Designing a nanobody against a Sporolactobacillaceae monooxygenase family protein

How does a binder engage a surface that mixes oil with charge? On this antibiotic biosynthesis monooxygenase family protein from Sporolactobacillaceae, the site spans helix and strand, with phenylalanine, leucine and isoleucine lying among lysines and arginine. Burying the nonpolar groups is rewarding, but stripping water from their charged neighbors has a cost.

Target sequence: MFVTNACFEVDKAGEDRLKAKARKNEQDIQGASGLVSYECWRTDHKDTIEYVFVSKWEKQDHFKAWISRDAHVEEHKARRQRKKESGVEPQYPFKKTLRFYEVVEPDQTEQV

Starting nanobody: EVQLVESGGGLVQAGGSLRLSCVASGIFFEISTLAWYRQPPGNERDWVATIAGDETYYADSVKGRFTVSRDNAKNTLYLQMNSLEPEDTATYYCWDRNFDIWGQGTLVTVSS

The two are predicted to dock like this:
């Protein structure tokens, strides 16, 4: 199994942007081929809020197909267009960290 | 951790050439749409070039002078910059569209 961890950190005043992102991500990922589970984790830091989007996939290729879908390409085009036409959009920029993992099943090799 | 690291910037005389590199770690480089952006001193970050699959796209200001390419075996994105002008002075950033990840940038200074 393949796991992705997308961590977003923002100043506390900007938490509403992460909440909106969490709702949209959950809607968009519903029914994705090979998705095993999807969770969003939240924690406080001294001056910031952290959200972690954790997705588990049956295979790495399912995640590759998900991240390459047309919606990501169109979002790039739309974001570039909005930036040219409006100077107000990104009030609270995110700090983003992305990590990938394999699932370790300690009992899988010794139990039948 | 997914990271992009730019290199190859420096001081060059007008009419000269530079080749920038962007090395990716922890991503599926071969499926990514990759781009170069630049930020002139005191200005916003402007799009320079994009490579998506076998297709390349360029801003009008760099067409015929800059070439974007990639080497999937080395997980490296390149920007060959020829016929450099003082207006090309900027910090150059690479961007992975699919993962929405930026490098930290490399400075290019073009002197008269």
């Amino acid at each position: 199994m393949f796991v992705t961890n997308a961590c977003f950190e923002v100043d506390k005043a900007g938490e509403d942007r992460l909440k909106a992102k969490a709702r949209k991500n959950e809607q968009d990922i519903q029914g994705a081929s090979g998705l095993v589970s999807y969770e969003c984790w939240r924690t406080d830091h001294k001056d910031t809020i952290e959200y972690v989007f954790v997705s588990k996939w049956e295979k790495q290729d399912h995640f590759k197909a998900w991240i390459s879908r047309d919606a990501h390409v169109e979002e790039h085009k739309a974001r570039r267009q909005r930036k040219k036409e409006s100077g107000v959009e990104p009030q609270y920029p995110f700090k983003k960290t992305l990590r990938f993992y394999e699932v370790v099943e300690p009992d899988q090799t010794e139990q039948v | 951790e997914v990271q992009l690291v730019e290199s190859g910037g420096g001081l060059v005389q007008a009419g000269g050439s530079l080749r920038l590199s962007c090395v990716a770690s922890g991503i599926f480089f071969e499926i990514s749409t990759l781009a170069w952006y630049r930020q002139p001193p005191g200005n916003e970050r402007d799009w320079v070039a994009t490579i998506a699959g076998d297709e390349t796209y360029y801003a009008d200001s760099v067409k015929g002078r800059f070439t974007v390419s990639r080497d999937n075996a080395k997980n490296t994105l390149y920007l060959q910059m020829n016929s450099l002008e003082p207006e090309d002075t900027a910090t150059y950033y690479c961007w992975d569209r699919n993962f929405d990840i930026w490098g930290q940038g490399t400075l290019v200074t073009v002197s008269s």

All structures and outcomes here are model predictions, not experimental results. Numbering runs sequentially along each chain and follows no antibody scheme.

Initially, the binder's Glu1 forms a salt bridge with target Arg99, while binder Val2 makes a backbone hydrogen bond with target Leu98 and rests against Leu98 and Phe100. The CDR1 and CDR3 loops supply the other contacts. Each variant carries substitutions in the binder and is compared with the parent sequence, meaning the best design so far.

Variant 1. G26T, I27A, F28W and I31L all lie in CDR1. Gly26 and Ile27 graze target Phe100, Phe28 nestles among target Phe2, Gln60, Phe63, Lys64 and Phe100, and Ile31 leans on target Lys64. In our computational screen, the combination is predicted to weaken binding. The variant cannot be placed reliably on the target. Tryptophan may be too bulky for the space around position 28, but no substitution is isolated.

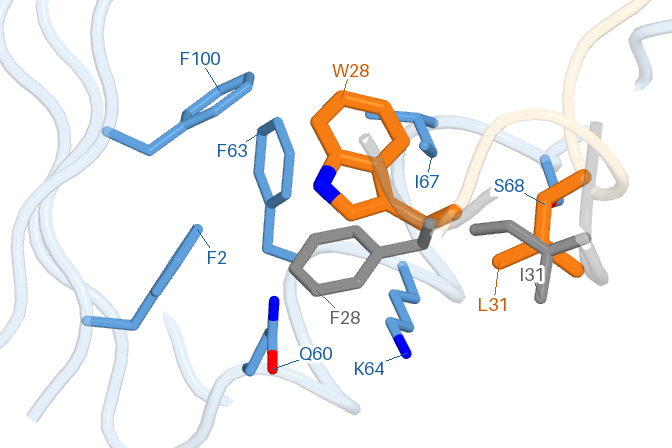
F28W and I31L near target Phe63, Lys64 and Phe100, with old side chains gray, new ones orange and target residues blue. Dashes in these pictures mark polar contacts in a single prediction; a bond that most other predictions lack is treated as absent in the text.

Variant 2. F28E alone exchanges the ring lying against target Phe2, Phe63 and Phe100 for a carboxylate. Predicted affinity declines from that of the parent sequence, and no dependable binding geometry emerges. Although target Lys64 offers an opposite charge nearby, the surroundings are largely aromatic and probably need a nonpolar partner.

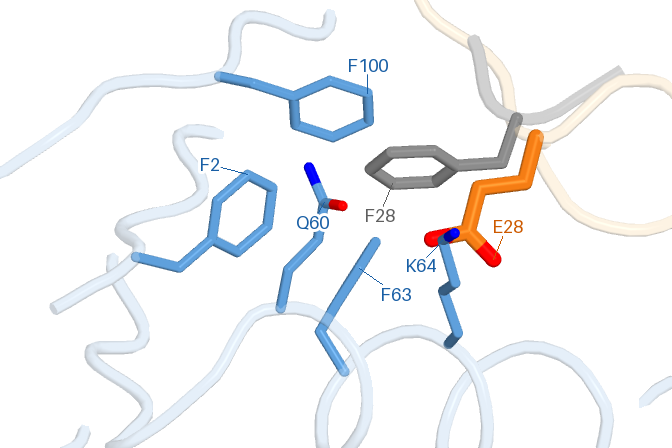
F28E, overlaid on the earlier design's pose, with target Phe2, Phe63, Lys64 and Phe100.

Variant 3. F28Y and I31H alter the CDR1 residues beside target Phe63 and Lys64. In CDR3, R97K replaces an arginine touching target Glu75, and D100N an aspartate just reaching target Lys96. The model rates this as probably a worse binder and leaves its placement uncertain. Added polarity in CDR1 or the lost negative charge near Lys96 could each contribute.

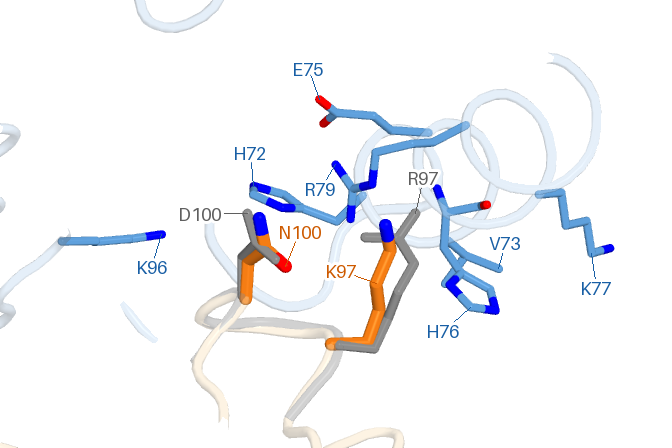
R97K and D100N, overlaid on the earlier design's pose, with target Glu75 and Lys96.

Variant 4. D100E adds a methylene to the CDR3 aspartate that only brushes target Lys96. The predicted effect on binding is favorable. Glu100 forms salt bridges with target Lys21 and Lys96, suggesting that the charge already suited this spot but needed more reach. D100E enters the parent sequence.

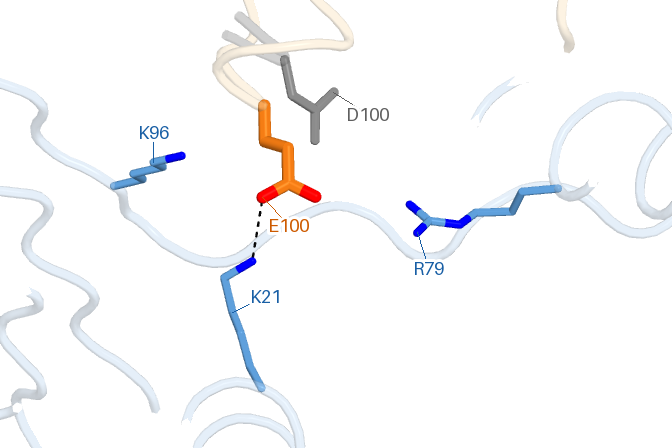
D100E with target Lys21, Arg79 and Lys96.

Variant 5. T50S and Y57I in CDR2 and R97E in CDR3 replace residues with no persistent contact in the current parent. F99Y modifies a CDR3 ring that touches target Phe63, Ile67, Leu98 and Phe100 while its backbone hydrogen bonds to Lys96. Binding is predicted to stay about the same. The binder repositions, with Tyr99 keeping those contacts and binder Ile31 reaching target Ile67. Glu97 meets target His76 and pairs with Arg80, which binder Ser50 and Ile57 skim. An exposed salt bridge may scarcely repay the hydration it displaces, or the substitutions may offset one another.

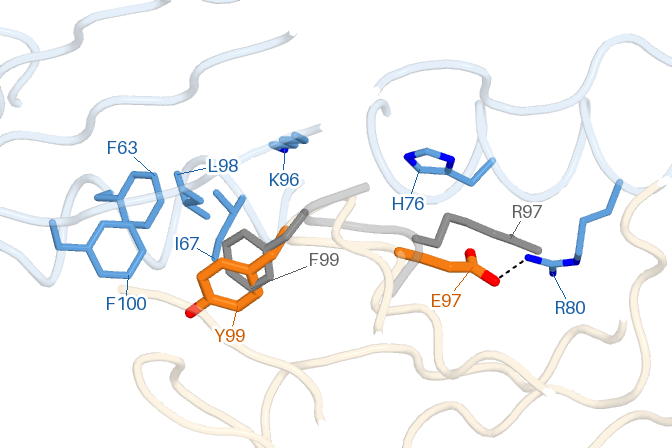
F99Y and R97E with target Phe63, Ile67, His76, Arg80 and Leu98.

Variant 6. F99L puts a smaller, branched side chain in place of the ring against target Phe63, Ile67, Leu98 and Phe100. Predicted affinity improves over the parent sequence. Leu99 retains Phe63, Leu98 and the backbone bond to Lys96. As the binder resettles, its Phe28 gains target Ile67 and its Ile101 gains target Leu98, while its Ile31 leaves target Ser68. Less bulk plausibly lets the neighboring side chains seat better. F99L is carried forward.

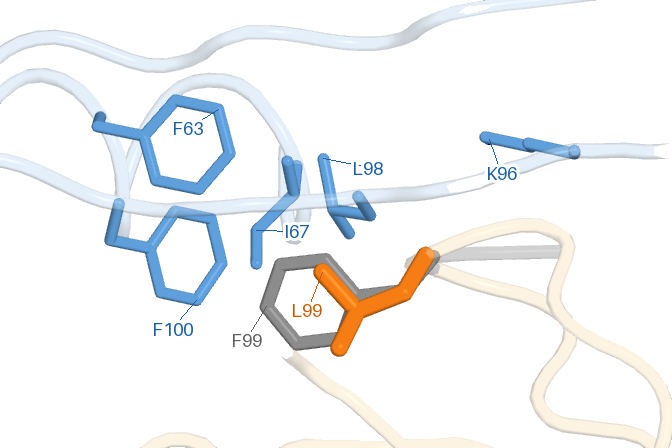
F99L with target Phe63, Ile67, Lys96, Leu98 and Phe100.

Variant 7. F28N places a small amide where the CDR1 ring touches target Phe2, Gln60, Phe63, Lys64, Ile67 and Phe100. The prediction is that this probably binds less well. Asn28 holds no lasting contact and the binder moves, bringing its Leu99 to target Ile67 but breaking the backbone bond from its Glu100 to target Lys96. Even an uncharged polar group seems unable to replace the ring's broad nonpolar surface.

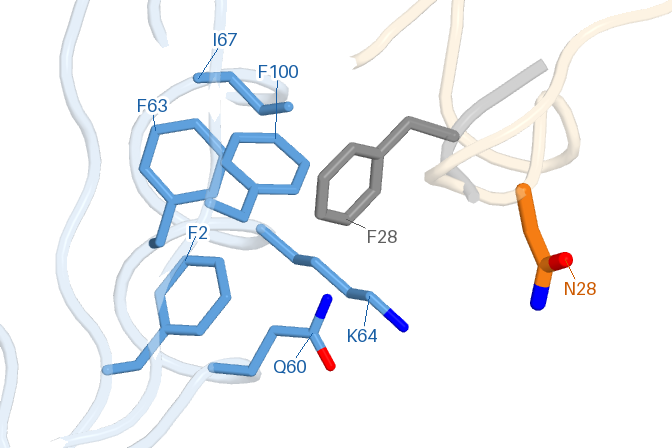
F28N with target Phe2, Phe63, Ile67 and Phe100.

Variant 8. E30D shortens a CDR1 glutamate that by now only grazes target Lys64. It has essentially no computed effect on binding. Asp30 finds no regular partner, binder Leu99 gains target Ile67, and the binder's framework Trp102 loses target Gln91. The marginal contact with Lys64 was probably contributing little.

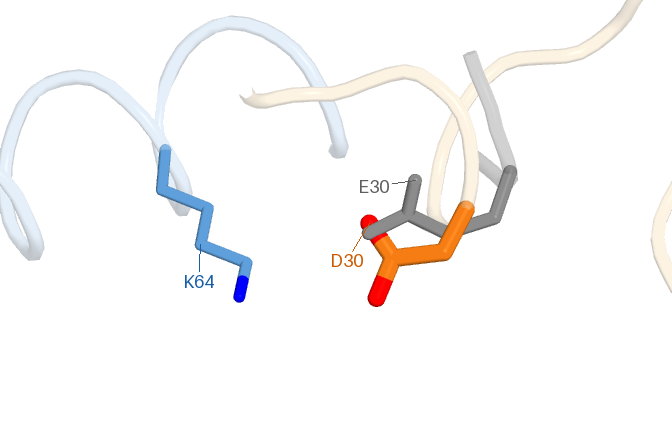
E30D beside target Lys64.

Variant 9. Y57S removes a CDR2 ring that has no consistent target contact. The screen predicts that binding is largely unchanged. Ser57 also stays clear of the target, and binder Trp102 again leaves target Gln91. Position 57 appears to lie outside the working interface.

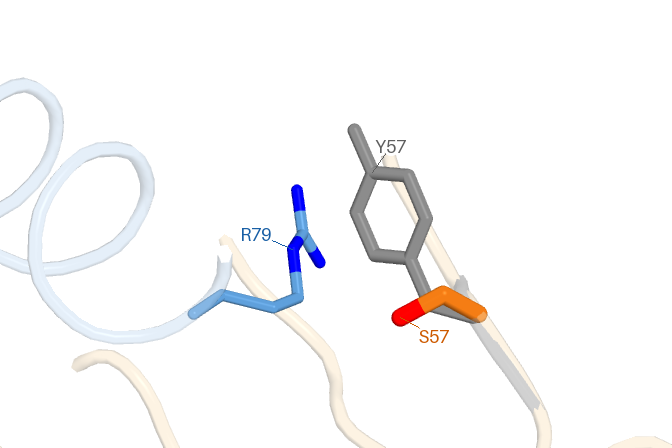
Y57S near target Arg79, with the old binder superimposed on the new pose.

Variant 10. A59V enlarges a CDR2 alanine that lightly touches target Lys84. Predicted affinity shows no real departure from the parent sequence. Val59 engages nothing persistently, so its added nonpolar surface probably goes unused. Elsewhere, binder Arg45 meets target Pro93 and binder Leu99 meets target Ile67, without evident benefit.

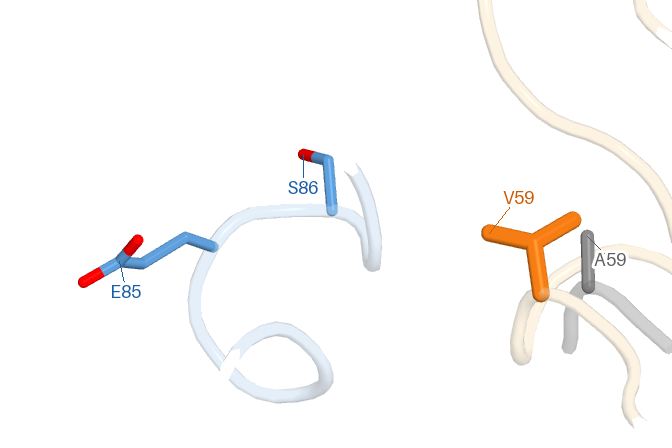
A59V near target Glu85 and Ser86.

Variant 11. E30D and S32L in CDR1 accompany A52K and D54T in CDR2. Of the old residues, only Glu30 reaches the target, and only faintly, at Lys64. The model calls this probably a neutral change. None of the new side chains finds a stable partner, which may explain the indifference. The binder adjusts its position, its Leu99 gaining target Ile67 and its Trp102 losing target Gln91.

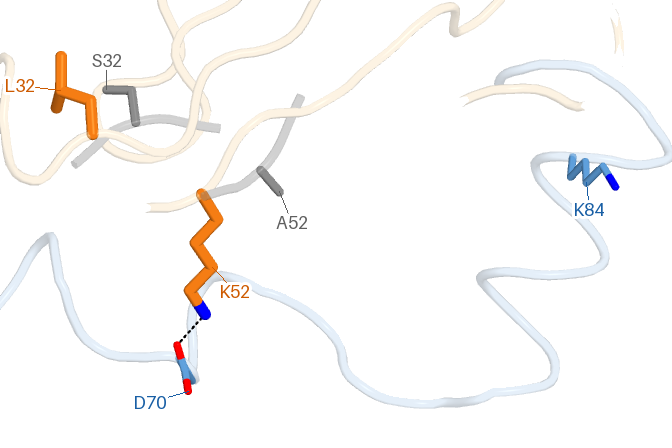
A52K and S32L with target Asp70 and Lys84.

Variant 12. R97K keeps the positive charge at a CDR3 position that lacks a sustained contact in the parent sequence. No appreciable effect on binding is predicted. In a shifted arrangement, Lys97 lies against target Glu74 and Glu75 without forming a salt bridge. Together with variant 5, this suggests that position 97 tolerates either charge.

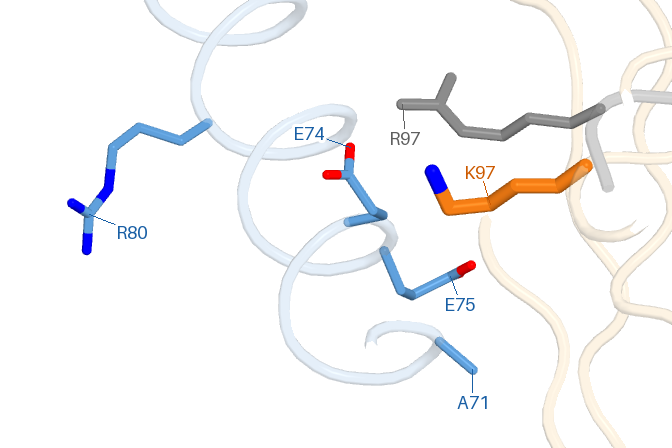
R97K with target Ala71, Glu74, Glu75 and Arg80.

Variant 13. I27Y changes a CDR1 residue skimming target Phe2, Gln60 and Phe100, while Y57S and Y58K change CDR2 residues without regular contacts. N98W replaces a CDR3 asparagine that touches target Ile67 and hydrogen bonds to its backbone. The screen predicts much weaker binding. The binder moves and its Trp102 loses target Gln91. Tyr27 rests on target Phe100, and Trp98 spreads over target Ile67, Asp70, Ala71 and Glu74 without the hydrogen bond. Trading that bond for bulk beside acidic residues is a plausible cause, though only Y57S has been tested alone, with a neutral result.

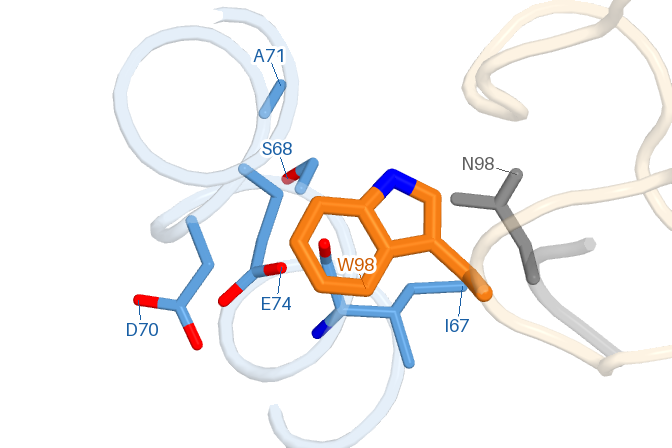
N98W with target Ile67, Asp70, Ala71 and Glu74.

Variant 14. E30D and S32A in CDR1 are combined with A52R and E55D in CDR2. Glu30 brushes target Lys64, and the others have no enduring contact. Predicted affinity rises above that of the parent sequence. Asp30 now forms a salt bridge with Lys64, Arg52 grazes target Ala71 and His72, Ala32 and Asp55 remain unengaged, and binder Trp102 loses target Gln91. The bridge may help, but E30D was neutral alone, so the gain cannot be assigned to it. All four substitutions join the parent sequence.

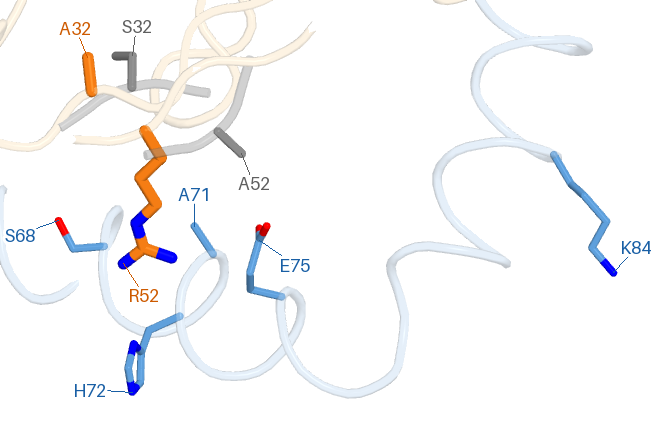
A52R and S32A with target Ser68, Ala71 and His72.

Variant 15. D30E lengthens the acid paired with target Lys64, I31E charges a CDR1 side chain resting on target Lys64 and Ile67, and Y57A trims an unengaged tyrosine. L99T replaces the leucine now contacting target Phe63, Ile67, Leu98 and Phe100. This is modelled as probably a far worse binder, with no trustworthy placement on the target. Earlier variants tolerated Glu30 and a small residue at 57, so suspicion falls on the added polarity at 31 and 99, whose effects cannot be separated.

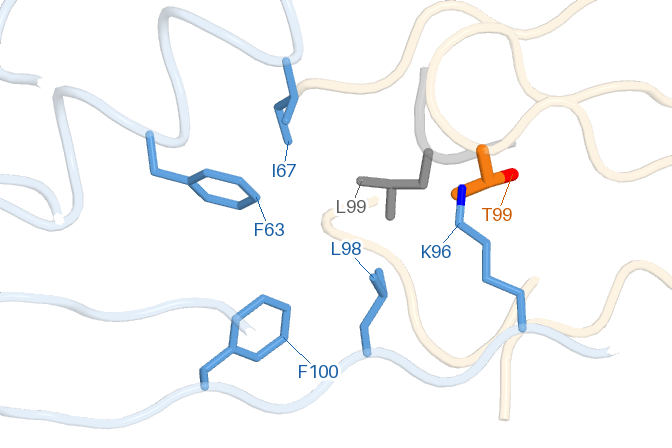
L99T with target Phe63, Ile67, Leu98 and Phe100.

Variant 16. Y57M puts a flexible, nonpolar chain in place of the CDR2 tyrosine, which has no settled partner. The computed effect on binding is negligible. Met57 reaches target Lys77, but a peripheral contact with a mobile lysine probably buries too little to matter.

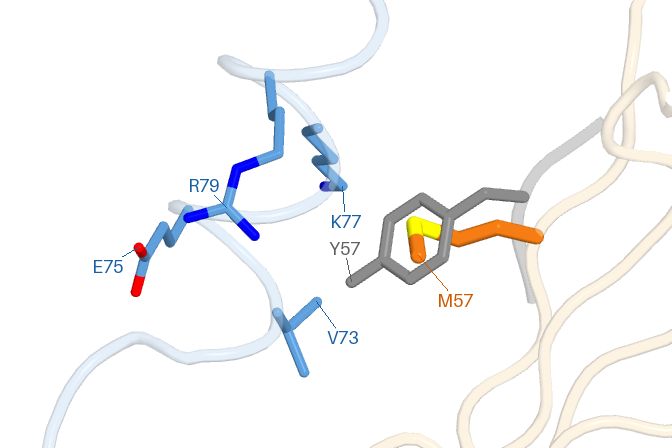
Y57M with target Val73, Glu75, Lys77 and Arg79.

Variant 17. F28R introduces a positive charge where the CDR1 ring meets target Gln60, Phe63, Lys64, Ile67 and Phe100. The screen predicts a large loss of binding and yields no credible geometry for the complex. Arginine would be costly to bury here and may also be repelled by Lys64. As with glutamate and asparagine, the likely common problem is a polar group in a nonpolar setting.

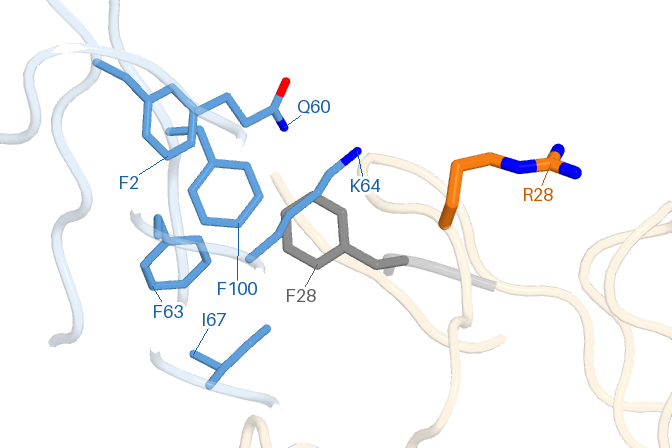
F28R with target Phe63, Lys64, Ile67 and Phe100.

The best design overall is variant 14, carrying E30D, S32A, A52R, E55D, F99L and D100E. It is predicted to bind far better than the starting nanobody, with moderate confidence in the modelled interface.

Final sequence: EVQLVESGGGLVQAGGSLRLSCVASGIFFDIATLAWYRQPPGNERDWVATIRGDDTYYADSVKGRFTVSRDNAKNTLYLQMNSLEPEDTATYYCWDRNLEIWGQGTLVTVSS

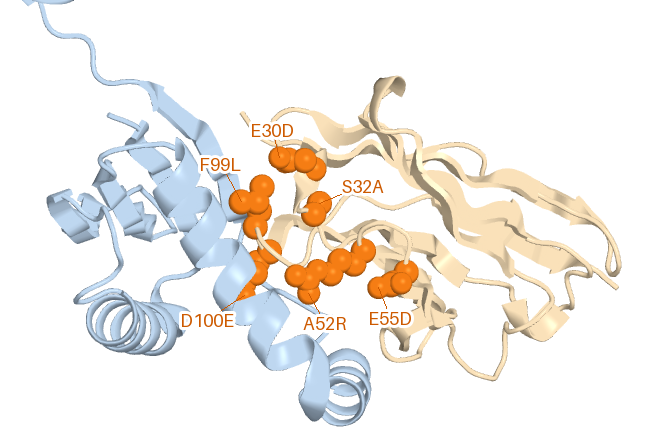
The whole final complex, with the target pale blue, the binder pale orange and side chains that differ from the start as orange spheres.

What does this target want? The predictions favor nonpolar coverage of its Phe63, Ile67, Leu98 and Phe100. Binder position 28 is best served by phenylalanine, since every variant replacing it fares worse, although tyrosine and tryptophan appear only in combinations. At position 99, leucine is preferred to phenylalanine. The binder's Val2, Ile31 and Ile101 extend this coverage, and its Trp102 touches target Pro90.

Around that core, the predictions favor keeping the binder's backbone hydrogen bonds, from Val2 to target Leu98 and from Leu99 and Glu100 to target Lys96, along with the bond from binder Asn98 to the backbone of target Ile67. Acids suit the basic rim, where binder Glu1 pairs with target Arg99 and binder Asp30 with target Lys64. Glutamate is preferred to aspartate at binder position 100, although its salt bridges do not persist in the final model.

Binder positions 57, 59 and 97 offer little predicted gain. The changes to avoid are polar or charged side chains at 28 and, on the weaker evidence of combined substitutions, an acid at 31, a small polar residue at 99 or a bulky replacement for Asn98.